# Designing a minibinder against bacterial arsenate reductase

Charged side chains are comfortable in water, and a binder that covers them must compensate for the water it displaces. This site on bacterial arsenate reductase posed that problem, with arginine-rich loops lying beside a partly nonpolar helical surface.

Target sequence: MSDIILYHYSRCSKSRAALALLEERGINATVVHYVDTPLNAQQLSALLSKLNLTARQLMRSGESAYSEMGLDNPDLSEAQLIDAMVQAPILMQRPILEVGQRAAIGRPLDNLTELLA

Starting binder, 75 residues: RSFAIIQAELFLSYEPEEFSIQVLREEIEDIEEFLRNARVDPNSPRDQRILRRLRRLLRRHRRRMKRVLRRKAAQ

Backbone model:
Amino acid sequence: MSDIILYHYSRCSKSRAALALLEERGINATVVHYVDTPLNAQQLSALLSKLNLTARQLMRSGESAYSEMGLDNPDLSEAQLIDAMVQAPILMQRPILEVGQRAAIGRPLDNLTELLA
Amino acid sequence: RSFAIIQAELFLSYEPEEFSIQVLREEIEDIEEFLRNARVDPNSPRDQRILRRLRRLLRRHRRRMKRVLRRKAAQ
Repeated sequence: MSDIILYHYSRCSKSRAALALLEERGINATVVHYVDTPLNAQQLSALLSKLNLTARQLMRSGESAYSEMGLDNPDLSEAQLIDAMVQAPILMQRPILEVGQRAAIGRPLDNLTELLA
Repeated sequence: RSFAIIQAELFLSYEPEEFSIQVLREEIEDIEEFLRNARVDPNSPRDQRILRRLRRLLRRHRRRMKRVLRRKAAQ
């Protein structure tokens, strides 16, 4: 069985839509509630590699934590931005579906459909 | 139960007071998009009741957003 992981936040409607998509298709995925159980730096780095994104591209700049932690500073390193998401997991974009060595952000949700195709 | 009805029920799981400003904004946008595009059974009283609840929830979210923005502007 391929490893299928959904990074989920229940208060996000797009994340709930991703969960509903998996349920409708009968896909048995591991659901990671990443705000409650944060990824560590190594896990985030691996996920970024599968997404082919930088940490800054994964971050939600609209969250209050983003401005409160000064994350718009362009001089911050990749490691510093990853550490910020470890400390404030709400900063990470969601939903994310990981299928083996590939991953996609479900914005739009069709990105997940394409990943599962 | 159709995928559209599952999505509608998932929106109904949360009250406006449980959301931060950014989450509430995204929730409003997502409900609006859902209502524009969703295909539900027009002859199902159950489906139509769920849609009425969702429209009522959207009004509550919009009122909550207005209150929050007014308080922030007064600070």

All structures and binding effects described here were computed, and only experiments could confirm them. Every substitution was made in the binder, and each design was compared with its parent, the best design up to that point.

## The charged loops and the helical patch

The first design, Glu26Ala, removed a carboxylate in the binder's second helix that formed salt bridges with target Arg60 and Arg107. It was a poorer predicted binder than the parent. No reliable complex emerged, probably because a methyl group offered those arginines nothing to pair with.

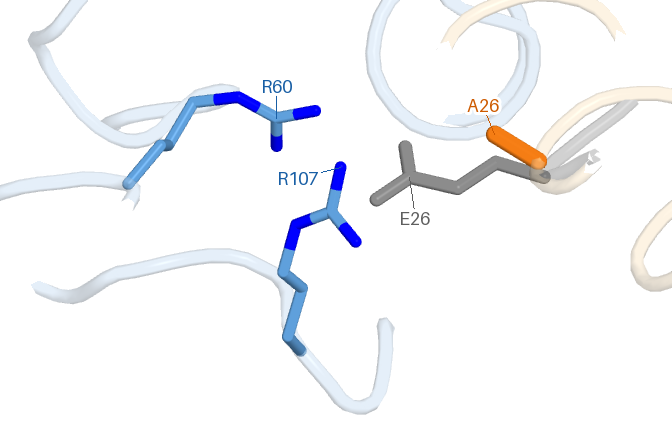
Glu26Ala overlaid on the parent's pose, with the old side chain gray, the new one orange, and target Arg60 and Arg107 blue. Only one of the repeated predictions is pictured each time, with dashes for its possible hydrogen bonds; the text follows the consensus of the predictions, so the two can differ.

Tyr14Asp replaced a loop residue that hydrogen-bonded to target Ser10 and lay against Ser10, Arg11 and Arg16. Predicted binding was poorer, and the binder's placement became uncertain. Although aspartate complements arginine in charge, it likely could not replace the reach and broad surface of the ring.

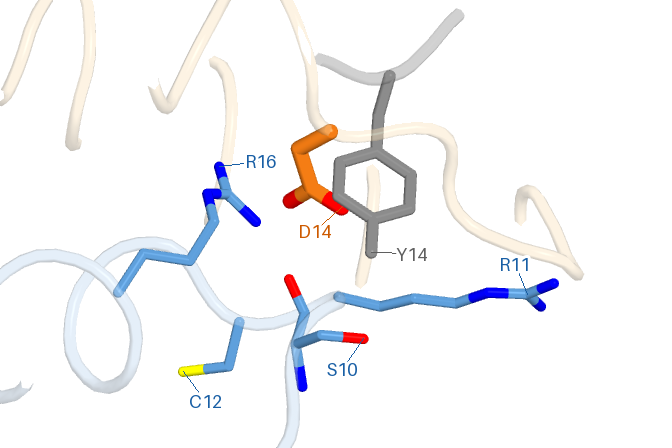
Tyr14Asp overlaid on the parent's pose, near target Ser10, Arg11 and Arg16.

Phe3His altered the first helix, where phenylalanine rested on target Ala20, Leu21, Glu24 and Leu109. The result was a poorer predicted binder with no dependable pose. Histidine kept a ring, but its polar nitrogens presumably suited this mostly nonpolar patch less well.

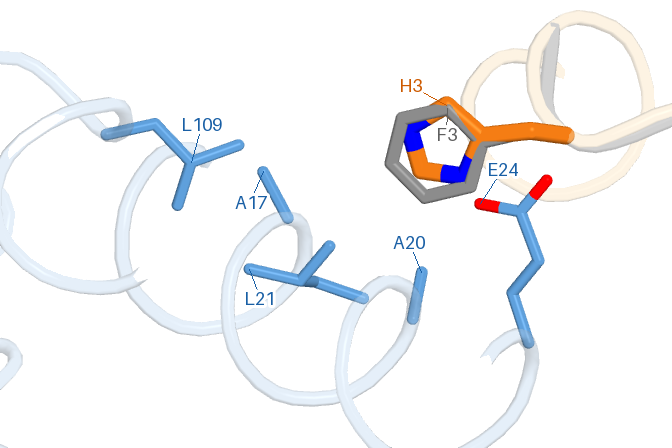
Phe3His overlaid on the parent's pose, near target Ala20, Leu21, Glu24 and Leu109.

Phe11Leu and Glu26Asn together changed a ring touching target Ser13 and the partner of target Arg60 and Arg107. This design was a poorer predicted binder and could not be placed with confidence. Losing the charge at position 26 was a plausible cause, as with alanine, though leucine's share was unknown.

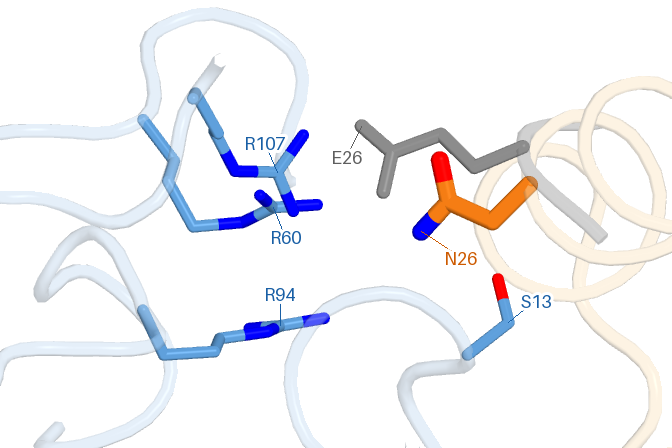
Glu26Asn overlaid on the parent's pose, near target Arg60, Arg94 and Arg107.

Phe3Leu put an aliphatic side chain in place of the ring on target Ala20, Leu21, Glu24 and Leu109. It gave a better predicted binder and became the parent. Leucine retained the contacts with Leu21 and Leu109, suggesting that nonpolar character mattered more than a ring.

The pose also shifted. Binder Arg1 paired with target Glu24, and binder Glu33 with target Lys14, while binder Leu10 reached target Ala17. Leu10 lost its backbone hydrogen bond to target Arg16, and binder Tyr14 lost some packing. The gain may therefore have come from the rearrangement as a whole.

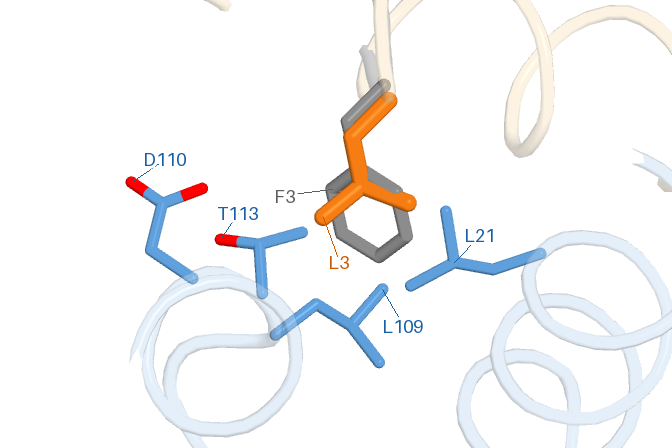
Phe3Leu near target Leu21 and Leu109, with the old binder overlaid on the new pose.

## The first helix and its neighbors

Ile6Pro changed a first-helix residue that only grazed target Ala17, Ala20 and Glu24. This was a much poorer predicted binder, without a credible pose. Proline lacks the amide hydrogen needed for helical hydrogen bonding, so it probably distorted the helix carrying binder Leu3 and Leu10.

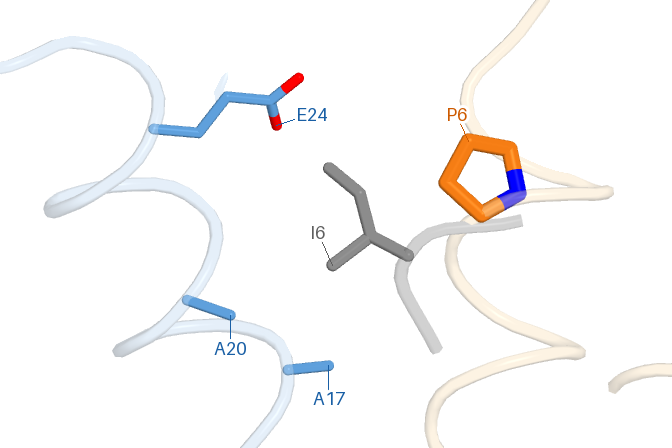
Ile6Pro near target Ala17, Ala20 and Glu24.

The next design combined Ile6Leu, at that same lightly touching position, with Arg1Glu, which reversed the charge paired with target Glu24. It proved a poorer predicted binder. Leu6 settled against target Ala20 and binder Glu26 regained its bridge to target Arg60, but Glu1 hardly contacted Glu24. Exchanging attraction for repulsion may have outweighed those gains, although neither substitution was tested alone.

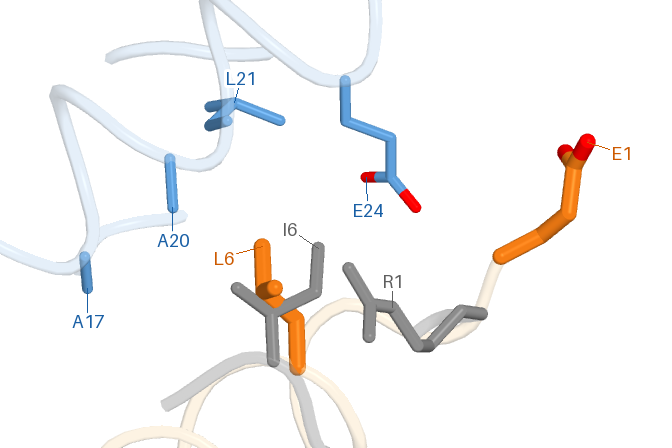
Ile6Leu and Arg1Glu near target Ala17, Ala20, Leu21 and Glu24.

Phe11Ser removed the ring on target Ser13, while Gln22Trp enlarged a second-helix residue that brushed target Tyr9 and Arg11. Together they made a much poorer predicted binder, with no trustworthy placement. Lost packing at position 11 or crowding at position 22 could have been responsible.

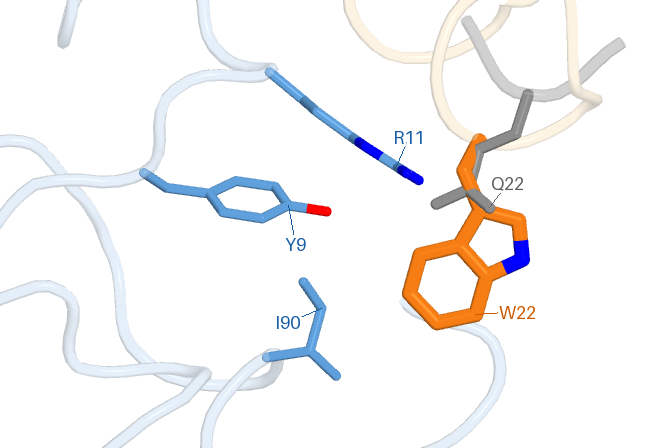
Gln22Trp near target Tyr9, Arg11 and Ile90.

## The second helix and the loop before it

Val23Glu introduced a carboxylate at a second-helix position that had no steady contact with the target. A better predicted binder resulted, and the substitution was kept. Glu23 hydrogen-bonded to target Tyr9 and both packed against and formed a salt bridge with target Arg11. Its length and charge apparently let it engage partners that valine could not. Elsewhere, binder Glu18 gained a backbone hydrogen bond to Arg11 and binder Glu26 paired with target Arg60, while the binder's Arg1 salt bridge and Leu3 contact with target Leu109 lapsed.

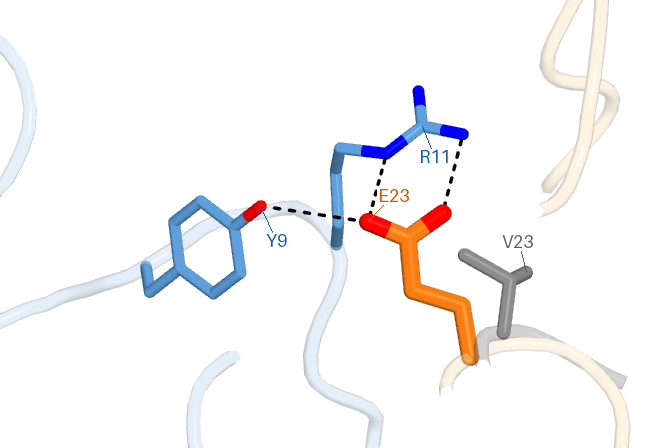
Val23Glu near target Tyr9 and Arg11, with the old binder overlaid on the new pose.

Ser13Val changed a binder loop residue that likewise made no lasting target contact. This design was a better predicted binder and became the parent. Valine made no lasting contact either, although binder Arg1 recovered its salt bridge to target Glu24, along with packing and a backbone hydrogen bond. Local contacts did not explain the gain, which may have reflected a change in loop shape.

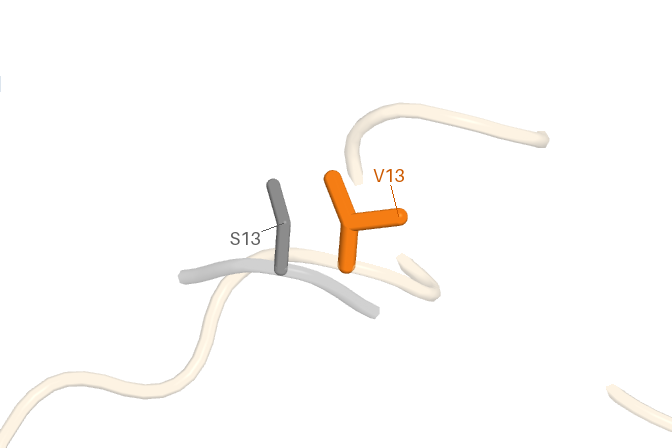
Ser13Val, with no target residue close enough to be drawn.

Gln22Glu added a negative charge where glutamine skimmed target Arg60 and Gly62. The design was a poorer predicted binder. Glu22 only grazed Gly62 and found no charged partner. Binder Glu26 gained a bridge to target Arg107 and no longer lay near the like-charged target Glu63, so the contacts offered no clear reason for the decline.

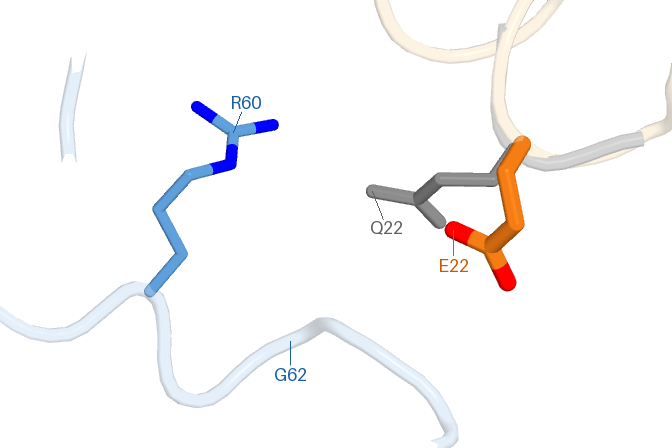
Gln22Glu near target Arg60 and Gly62.

Arg1Ser and Asp30Asn removed two charges at once. Arg1 had paired with target Glu24, while Asp30, in the second helix, had hydrogen-bonded to target Ser13 and paired with target Lys14. Predicted binding was much poorer, and no reliable pose remained. Both neutral replacements could form hydrogen bonds but not salt bridges, a likely cost that could not be assigned to either alone.

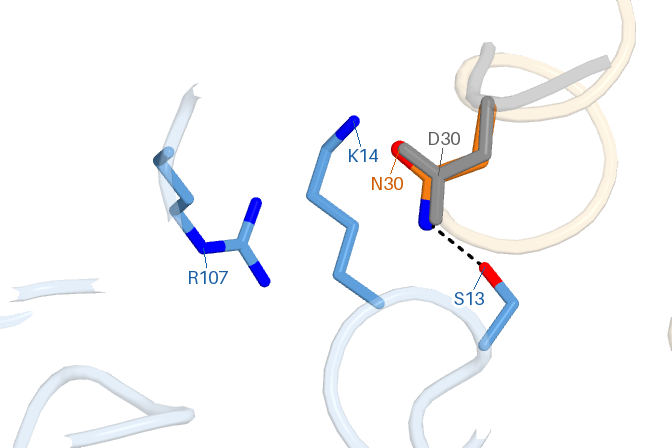
Asp30Asn near target Ser13, Lys14 and Arg107.

Glu27Lys reversed the charge of a second-helix residue paired with target Arg16. It yielded a much poorer predicted binder whose position was uncertain. Lysine presumably brought repulsion to an already positive surface.

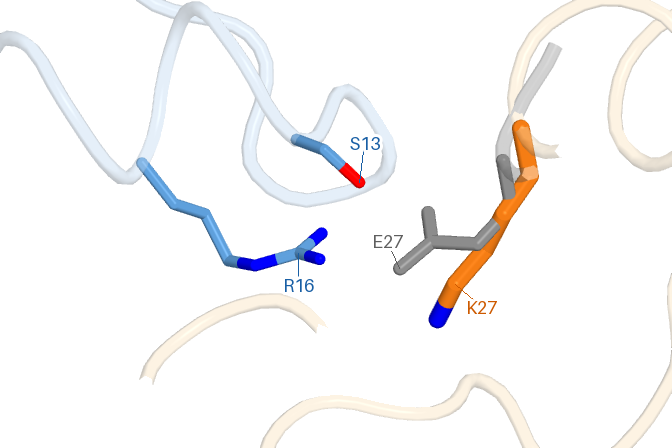
Glu27Lys near target Ser13 and Arg16.

Asp30Ile, on its own, replaced the partner of target Ser13 and Lys14 with a branched hydrocarbon. This too was a much poorer predicted binder, lacking a convincing pose. Isoleucine could satisfy neither the hydroxyl nor the ammonium group. Together with the asparagine design, this pointed to a need for a carboxylate here.

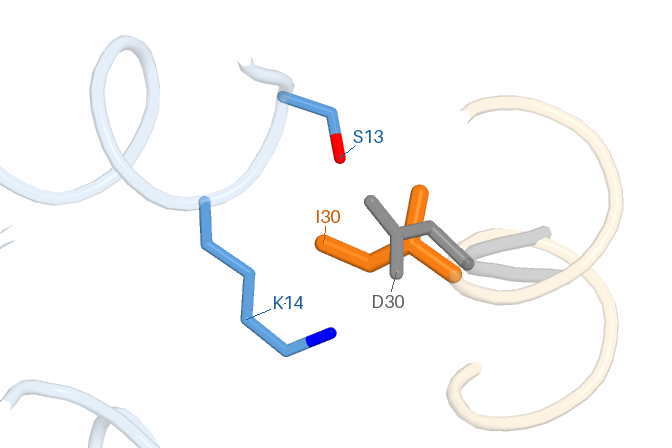
Asp30Ile overlaid on the parent's pose, near target Ser13 and Lys14.

## Packing on the helical patch and the arginine loop

Leu3Phe restored the original ring where leucine now touched target Leu21 and Leu109. The design was a better predicted binder and was carried forward. Phenylalanine again covered target Ala20 and Glu24 as well, and binder Glu23 renewed its hydrogen bond to target Tyr9, though binder Arg1 released Glu24. Since the opposite exchange had helped earlier, the preferred nonpolar residue apparently depended on the pose and the intervening substitutions.

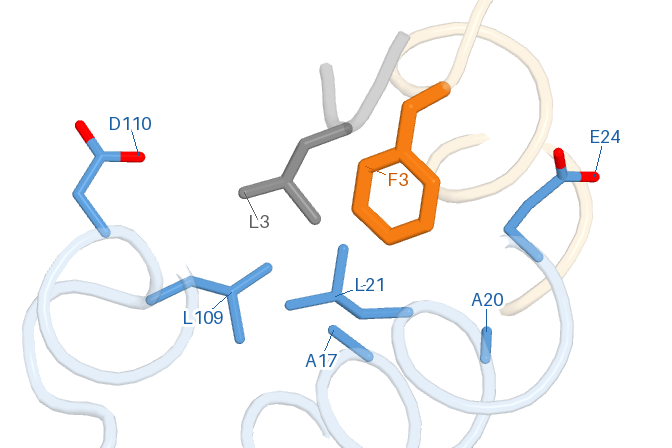
Leu3Phe near target Ala20, Leu21, Glu24 and Leu109.

Phe19Leu changed a loop residue in faint contact with target Arg11, and was paired with Ala73Met at a third-helix position with no steady target contact. The pair produced a better predicted binder, and both were retained. Leu19 packed against Arg11, whereas Met73 stayed out of the interface. Binder Leu10 moved from target Ala20 onto Arg16 and Ala17, regaining its backbone hydrogen bond to Arg16, while binder Glu23 and Glu27 lost their salt bridges. Closer packing may have compensated, but the two substitutions were not separated.

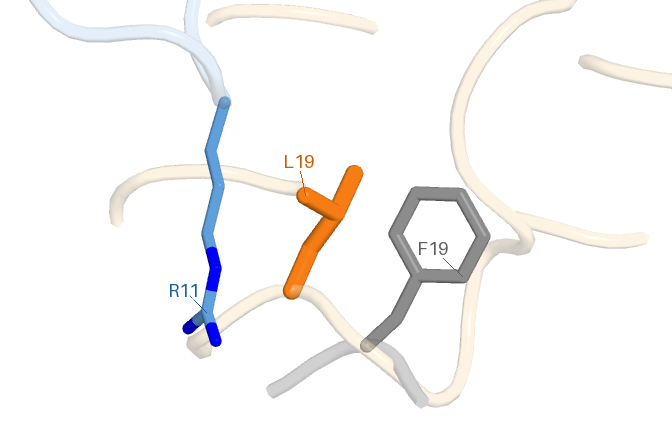
Phe19Leu beside target Arg11.

## The assembled interface

That design was the best overall, and a much better predicted binder than the starting one, with a confidently modelled interface. It carried Ser13Val, Phe19Leu, Val23Glu and Ala73Met, with position 3 back at phenylalanine.

Its sequence was: RSFAIIQAELFLVYEPEELSIQELREEIEDIEEFLRNARVDPNSPRDQRILRRLRRLLRRHRRRMKRVLRRKMAQ

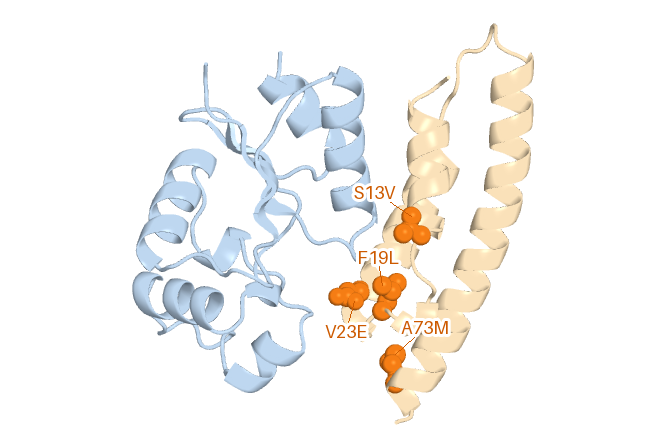
The final complex, with the target pale blue, the binder pale orange, and side chains that differ from the start as orange spheres.

The predictions favored an acidic face on the binder's second helix. In the final model, Glu26 paired with target Arg60 and Arg94, Asp30 with Lys14 and Arg107, and Glu33 with Lys14. Glu23 and Glu27 hydrogen-bonded to target Tyr9 and Ser13, respectively. The partners shifted between designs, suggesting that the placement of the carboxylates mattered more than any one pairing.

They also favored packing beside those charges: phenylalanine or, depending on context, leucine at binder position 3 against target Leu21 and Leu109, and tyrosine at position 14 against target Ser10, Arg11 and Arg16. Binder Leu10, Phe11, Val13 and Leu19 extended this surface, though their packing contributions were not isolated.

The choices to avoid, on these predictions, were histidine at position 3, proline within the first helix, neutral residues at 26 or 30, and a positive charge at 27. Negative charge was not favored everywhere, since glutamate at 22 found no partner and aspartate at 14 was a poor substitute for the ring.